Designing a minibinder against a Strongyloidea ERAP1-like protein

The target is an ERAP1-like C-terminal domain-containing protein from Strongyloidea.

Target sequence: MPYRYYSFERSFFRLMLLALNRNSSFVRLQDVNDIFSSVSQNPVGQEIIFNFLLERWDEIYEGLMPEHRAVGKTILAASVGIRSQHQIEQVKLLKKNGNHANEFGDFDEVIEESEHKIEWIKKHFRRLSEFFKKSLEN

Starting minibinder: SNDTDEDVAEAKAVALKLDYEELKGYVAEQLAKGYAKGAVRGVQNRIEKSTDKRFNLLVMGLLAQAIAAGVLDPELVAEALAFLDRAIDS

Structure prediction before any mutation:
């Protein structure tokens, strides 16, 4: 894992905590969601924003409430890159243990959709693996 | 990166004229063309020339997005990260 990744993750966390600061009157809630959505569109960003969800749930909840929909959008945006059962278990633990986390059905949606996606990948990986193996025999 | 020093100078000039939504689209377009230096330095210059805290925070998000896209060479990543850290602290 490159050192640039850790420096970027640290800087991103600082940026997002600045954006979520309730004492900042210059940032609107839509602005926060826009930043999350933008970063979640890239594989590196997907991993970082997922880590942010797990590590800074309290800041997300407190920074965005009472806008329940904004919190839900953040849960969904931060979870688009889930591709392992381990990550699903991390979300289940966050839902169980996070303050007010059980109030958001978005966690249940993420868990269900991620489980379906992993099963789809398993099926298609086996099919694609056989295709590439066959192609290399030429 | 595919851009020359002249391309970078033009990108900086263009970026100074754009609002956030226009800049967001412009950055995406420049990165797609491989004009990474212009995209990054245009954004950095736009932040440097602005005293609008909300605008600057959003544009820092665009810089973060460019880094996350994985299309910047190592030197440009280092430049952008150093800039981002300074902008957050200011």
């Amino acid at each position: 894992m490159p050192y640039r990744y850790y420096s970027f993750e640290r800087s991103f966390f600082r940026l997002m905590l600045l954006a979520l600061n309730r004492n900042s009157s210059f940032v609107r809630l839509q602005d926060v969601n826009d930043i999350f959505s933008s970063v979640s569109q890239n594989p590196v960003g997907q991993e970082i924003i997922f880590n942010f969800l797990l590590e800074r749930w309290d800041e997300i909840y407190e920074g965005l409430m009472p806008e329940h929909r904004a919190v839900g959008k953040t849960i969904l945006a931060a979870s688009v890159g889930i591709r392992s059962q381990h990550q699903i278990e991390q979300v289940k633990l966050l839902k169980k243990n996070g303050n007010h986390a059980n109030e958001f059905g978005d966690f249940d949606e993420v868990i269900e959709e991620s489980e379906h996606k992993i099963e789809w990948i398993k099926k298609h990986f086996r099919r694609l693996s056989e295709f590439f193996k066959k192609s290399l025999e030429n | 990166s595919n851009d020359t020093d002249e391309d970078v100078a033009e990108a900086k000039a263009v970026a100074l004229k754009l609002d956030y939504e226009e800049l967001k689209g412009y950055v995406a377009e420049q990165l797609a063309k491989g004009y990474a230096k212009g995209a990054v330095r245009g954004v950095q210059n736009r932040i440097e020339k602005s005293t609008d805290k909300r605008f600057n925070l959003l544009v820092m998000g665009l810089l973060a997005q460019a880094i996350a896209a994985g299309v910047l060479d190592p030197e440009l990543v280092a430049e952008a990260l150093a800039f981002l850290d300074r902008a957050i602290d200011s």

All structures and effects on binding described here come from computation, not experiment.

Problem: Characterise the binding outcome of valine in place of the binder's Ile88.

Solution: Binding is predicted to be impaired. Isoleucine, in helix 5, rests against the target's Arg14 and Leu15. Valine keeps both and also touches Leu18, so the contacts do not explain the loss, though its smaller size may bury less surface. The starting design remains the template, the best design so far, on which each trial builds.

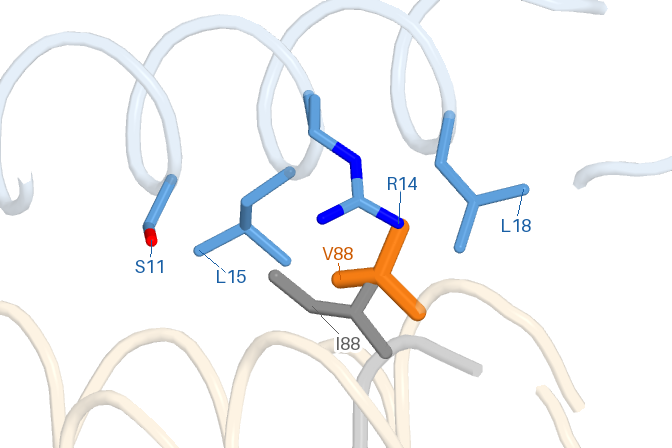
Valine (orange) in place of binder Ile88 (gray), with target Ser11, Arg14, Leu15 and Leu18 (blue). Only one of the repeated predictions is pictured each time, with dashes for its possible hydrogen bonds; the text counts only contacts that most of the models share.

Problem: Is isoleucine in place of the binder's Val77 likely to gain or lose affinity?

Solution: It is predicted to lose a great deal. Valine, in helix 5, touches the target's Arg4, whereas the variant cannot be placed reliably on the target. There may be little room for the extra carbon.

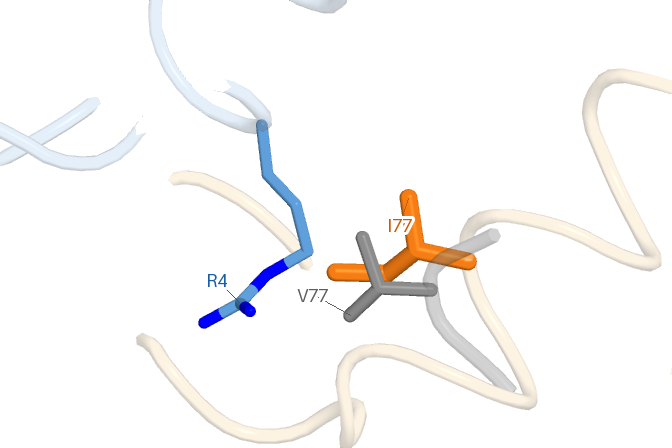
Isoleucine in place of binder Val77, overlaid on the template's pose, with target Arg4.

Problem: Does threonine in place of the binder's Ile88 weaken binding?

Solution: Yes, modelled binding weakens sharply, and no dependable pose emerges. Threonine resembles valine in shape but fares worse, suggesting that a hydroxyl is unwelcome beside the target's Leu15 and the hydrocarbon stem of its Arg14.

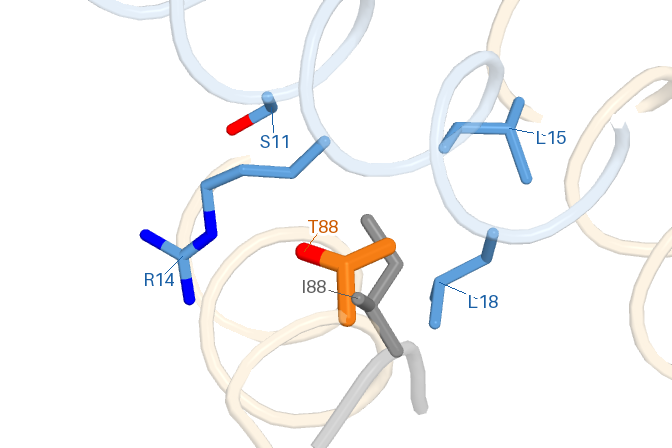
Threonine in place of binder Ile88, with target Arg14, Leu15 and Leu18.

Problem: Alanine in place of the binder's Ile88: good idea or bad idea for binding?

Solution: Bad idea; predicted binding drops. The pose is uncertain, but a lone methyl probably cannot cover the target's Arg14 and Leu15 as isoleucine does. Shrinking this side chain seems less costly than making it polar.

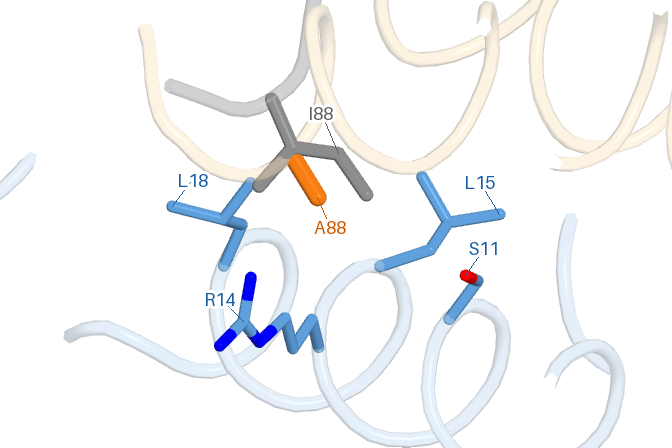
Alanine in place of binder Ile88, with target Arg14, Leu15 and Leu18.

Problem: Sort asparagine in place of the binder's Arg54 into one of three bins: stronger binder, weaker binder or no change.

Solution: Essentially no change is predicted, and the template stays. Arginine, in helix 4, touches the target's Phe26 and forms a salt bridge with its Asp31, but lies near its positive Arg28. Asparagine loses both the bridge and the repulsion while touching target Phe26 and Val27, so the effects may cancel.

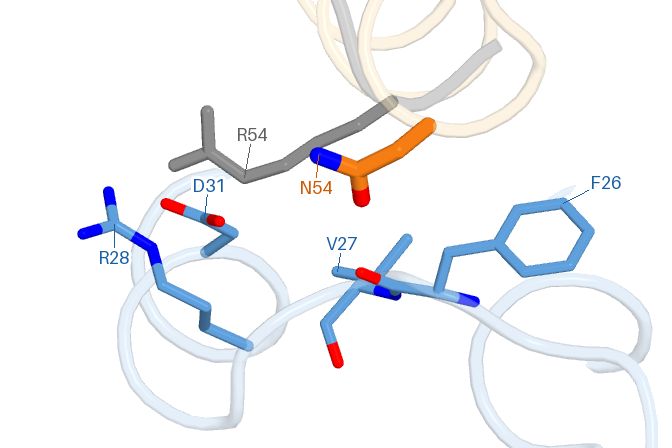
Asparagine in place of binder Arg54, with target Phe26, Val27, Arg28 and Asp31.

Problem: What is the binding outcome of isoleucine in place of the binder's Gln65?

Solution: Computed binding is severely impaired. Glutamine, in helix 4, lies against the target's Ser38, and the variant has no trustworthy pose. A branched, nonpolar side chain may suit this polar neighbour less than a flexible amide does.

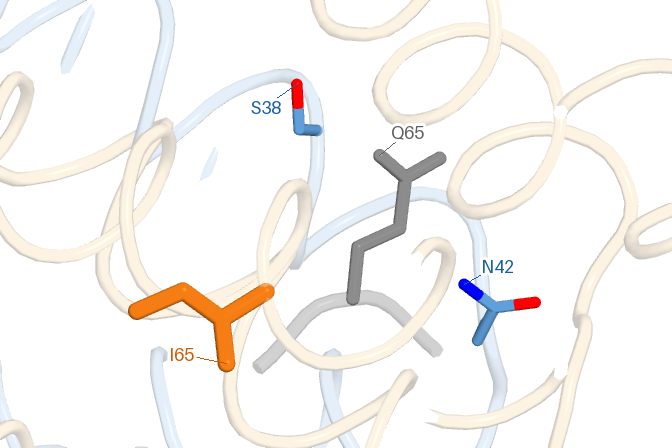
Isoleucine in place of binder Gln65, overlaid on the template's pose, with target Ser38 and Asn42.

Problem: Assess whether glutamate in place of the binder's Gln44 is likely to gain or lose affinity.

Solution: A large loss is expected. Gln44, in helix 3, has no consistent target contact, and the variant's placement is uncertain, so contacts offer no explanation. Repulsion from the target's nearby Asp34 is one possibility.

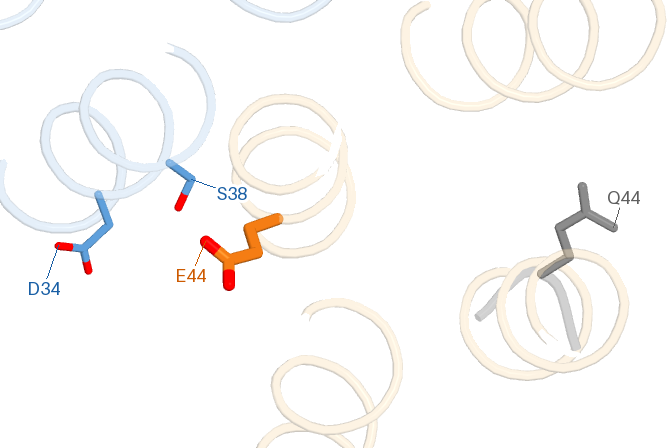
Glutamate in place of binder Gln44, overlaid on the template's pose, with target Asp34 and Ser38.

Problem: Does tryptophan in place of the binder's Ile88 weaken binding?

Solution: Yes, greatly, according to the prediction, which yields no reliable pose. The double ring may be too bulky for isoleucine's spot against the target's Arg14 and Leu15. Together, the substitutions here point to a medium-sized, nonpolar side chain.

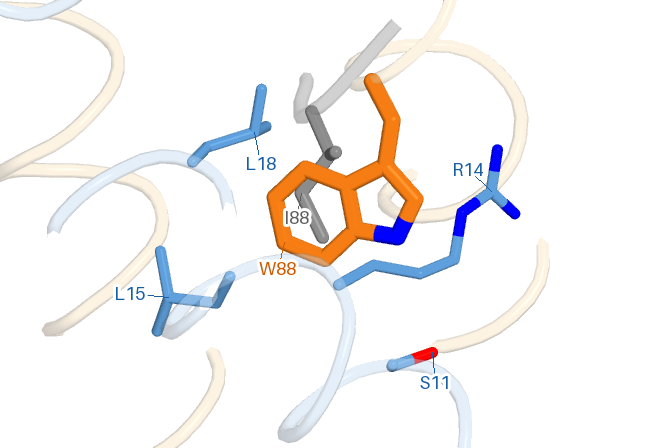
Tryptophan in place of binder Ile88, with target Arg14, Leu15 and Leu18.

Problem: Is tyrosine in place of the binder's Asp89 a good or bad idea for binding?

Solution: A bad one; computed affinity falls. Aspartate, in helix 5, forms a salt bridge with the target's Arg14. Tyrosine leans on that arginine and hydrogen-bonds to it, which probably does not make up for the missing charge. Binder Arg54 also loses touch with target Phe26.

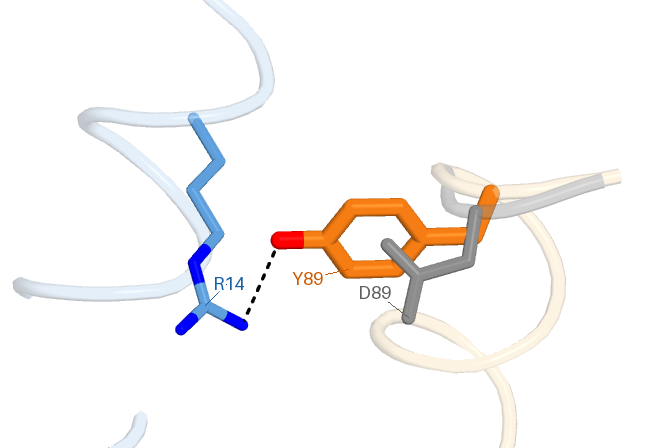
Tyrosine in place of binder Asp89, with target Arg14.

Problem: Which bin fits arginine in place of the binder's Lys53: stronger binder, weaker binder or no change?

Solution: A stronger binder is predicted. Both side chains reach from helix 4 to the target's Phe26, so the partner is unchanged. Arginine's flat, charged tip may lie against the aromatic ring better than lysine's amine. This variant becomes the template.

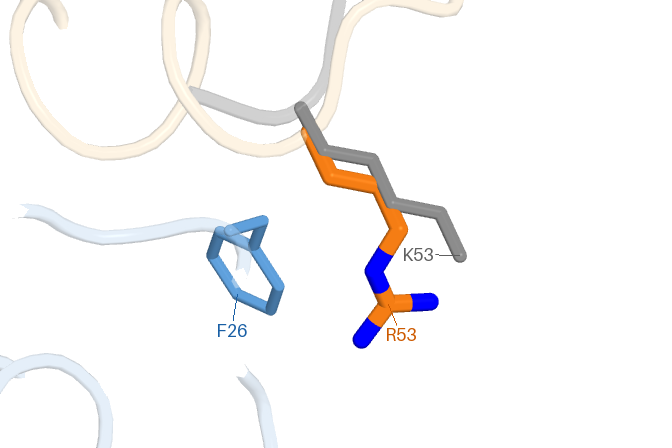
Arginine in place of binder Lys53, with target Phe26.

Problem: Characterise the effect on binding of alanine in place of the binder's Val43.

Solution: Predicted binding is badly impaired, with no convincing pose. Val43, in helix 3, makes no lasting contact with the target, so the cause is unclear. It may support the binder's own fold.

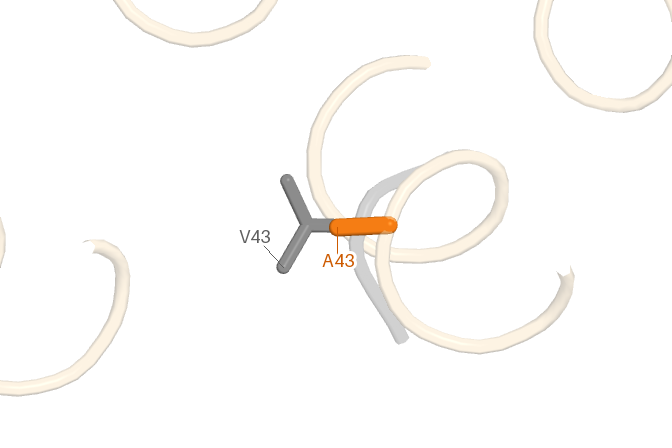
Alanine in place of binder Val43, overlaid on the template's pose, with no target residue near enough to draw.

Problem: Is affinity likely to rise or fall with alanine in place of the binder's Gly61?

Solution: It is expected to fall steeply. Glycine, in helix 4, only grazes the target's Leu15, and the variant's position is unresolved. Having no side chain here may let the helix approach the target closely.

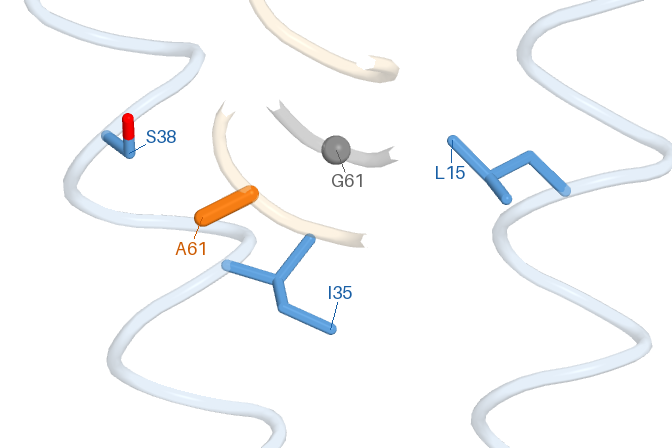
Alanine in place of binder Gly61, with target Leu15, Ile35 and Ser38.

Problem: Does phenylalanine in place of the binder's Arg54 weaken binding?

Solution: Yes, modelled binding is much weaker and the pose is doubtful. Asparagine gives up the salt bridge to the target's Asp31 at little cost, so the likelier trouble is a rigid, bulky ring beside the target's charged Arg28 and Asp31.

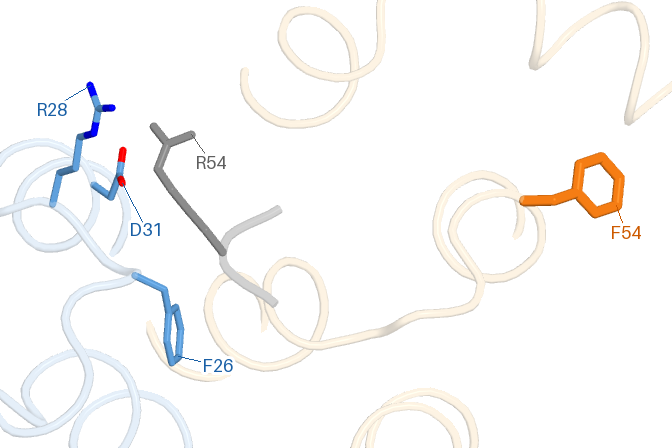
Phenylalanine in place of binder Arg54, overlaid on the template's pose, with target Phe26, Arg28 and Asp31.

Problem: Tyrosine in place of the binder's Leu81: good idea or bad?

Solution: Bad idea; predicted binding plunges. Leucine, in helix 5, sits against the target's Phe8. Tyrosine keeps that contact, adds target Ser7 and Ser11, and hydrogen-bonds to the Ser7 backbone. Elsewhere, binder Gln65 gains target Gln41 and binder Ala68 gains target Phe12 and Val44, while binder Arg54 leaves target Phe26. These contacts do not explain so large a loss; the ring may strain the fit.

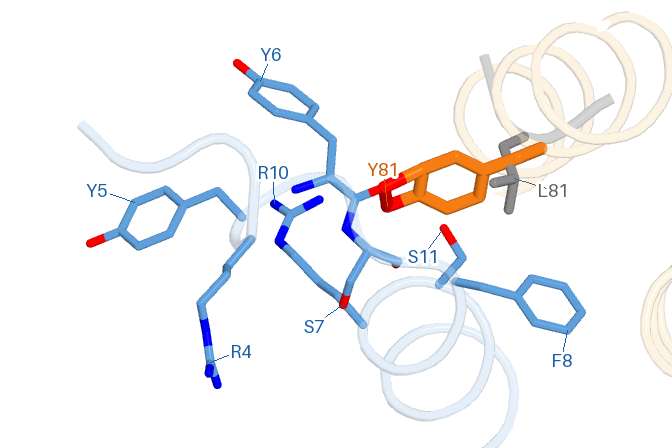
Tyrosine in place of binder Leu81, with target residues including Ser7, Phe8 and Ser11.

Problem: Sort phenylalanine in place of the binder's Leu58 as a stronger binder, a weaker binder or no change.

Solution: A much weaker binder is predicted. Leucine, in helix 4, fits against the target's Asp31 and Ile35, while the variant finds no clear pose. The broader ring may crowd this spot.

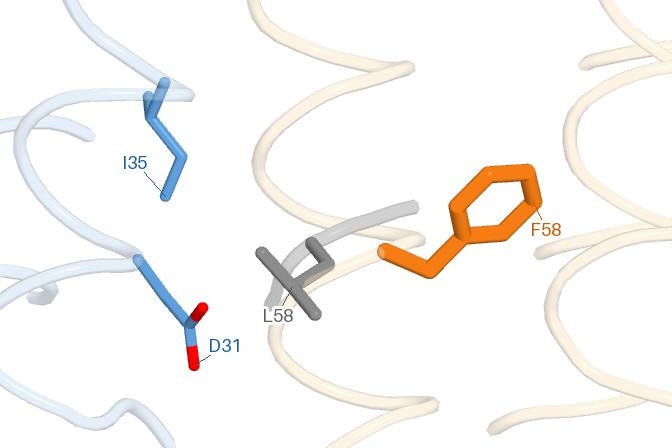
Phenylalanine in place of binder Leu58, with target Asp31 and Ile35.

Problem: Characterise the binding outcome of aspartate in place of the binder's Phe55.

Solution: Predicted binding is greatly improved. Neither residue, in helix 4, keeps up a contact with the target, so the effect is probably indirect, perhaps a resettling of the binder's helices. Binder Tyr20, Gln65 and Ala68 now meet target Asp34, Gln41 and Phe12, respectively. Binder Arg54 leaves target Phe26, and binder Ala68 leaves target Phe8. The template now carries both Arg53 and Asp55.

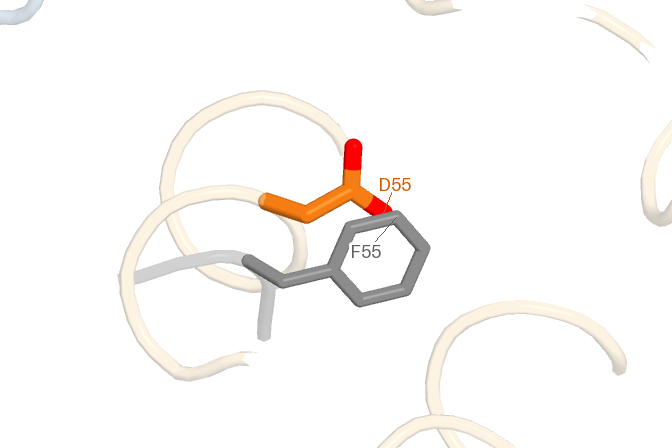
Aspartate in place of binder Phe55, with no target residue near enough to draw.

Problem: Assess whether leucine in place of the binder's Arg54 is likely to gain or lose affinity.

Solution: It is expected to lose affinity. Leucine touches the target's Phe26, Val27 and Asp31 and avoids repelling its Arg28, but forfeits the salt bridge. Binder Leu57 also loses target Val27, and binder Val71 loses target Phe8. Since asparagine is tolerated on an earlier template, polarity may matter more here than the bridge itself.

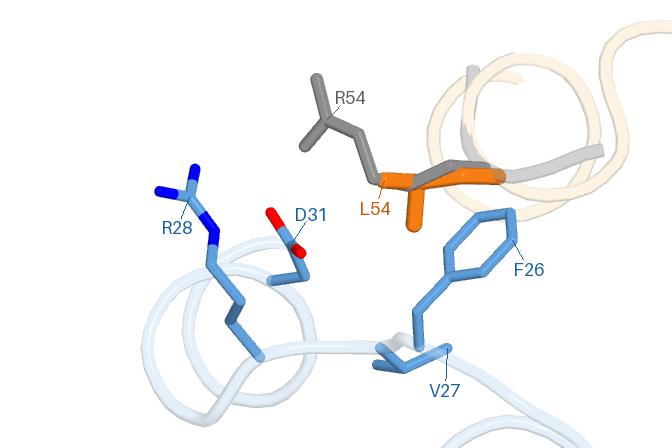
Leucine in place of binder Arg54, with target Phe26, Val27, Arg28 and Asp31.

Problem: Does tyrosine in place of the binder's Leu84 weaken binding?

Solution: Yes, computed binding is far weaker. Leucine, in helix 5, contacts the target's Phe12. Tyrosine retains it, reaches target Ser11 and Leu15, and hydrogen-bonds to the Ser11 backbone, while binder Arg54 regains target Phe26. The contacts leave the loss unexplained, though crowding is plausible.

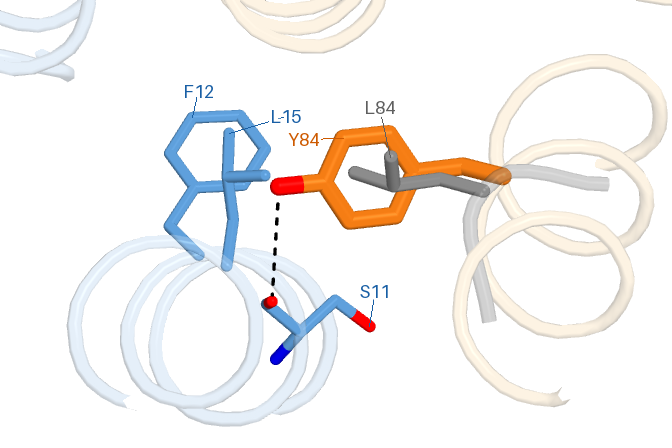
Tyrosine in place of binder Leu84, with target Ser11, Phe12 and Leu15.

Problem: Is tryptophan in place of the binder's Leu81 a good or bad idea?

Solution: Bad idea; predicted affinity drops heavily. In this template, leucine nestles against the target's Ser7, Phe8 and Phe12. Tryptophan keeps Phe8 and adds Ser11 but loses the others. As with tyrosine, an aromatic ring seems too large here.

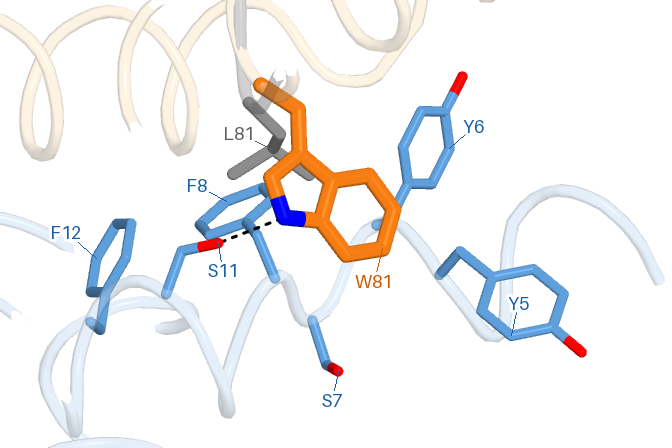
Tryptophan in place of binder Leu81, with target residues including Ser7, Phe8, Ser11 and Phe12.

The best design has arginine in place of Lys53 and aspartate in place of Phe55, and is predicted to bind far better than the start, in a confidently modelled pose.

Final minibinder: SNDTDEDVAEAKAVALKLDYEELKGYVAEQLAKGYAKGAVRGVQNRIEKSTDRRDNLLVMGLLAQAIAAGVLDPELVAEALAFLDRAIDS

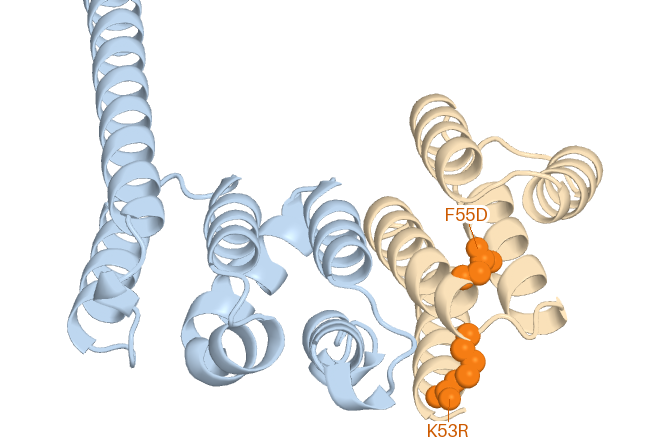
The final complex, with the target pale blue, the binder pale orange and the binder's substituted Arg53 and Asp55 as orange spheres.

Against this target, the predictions favor a closely fitted, largely nonpolar face on binder helices 4 and 5. Binder Ala64, Ile67, Ala68, Val77, Leu81 and Leu84 cover the patch formed by target Phe8 and Phe12, while binder Leu57, Met60 and Ile88 cover the one around target Leu15 and Leu18. Among the binder residues tried, the preferred ones are leucine at 58, 81 and 84, isoleucine at 88, valine at 77 and glycine at 61.

Around that face, the predictions favor polar partners: binder Asp85 and Asp89 paired with target Arg14, arginine at binder position 53 against target Phe26, arginine or asparagine at 54, and glutamine at 65. Binder positions without steady target contact matter too, with Val43, Gln44 and Asp55 preferred. The predictions argue against aromatic rings at binder positions 54, 58, 81, 84 and 88, a smaller or polar residue at 88, and trading the charge at 89 for tyrosine. Extra contacts alone are no assurance of better predicted binding.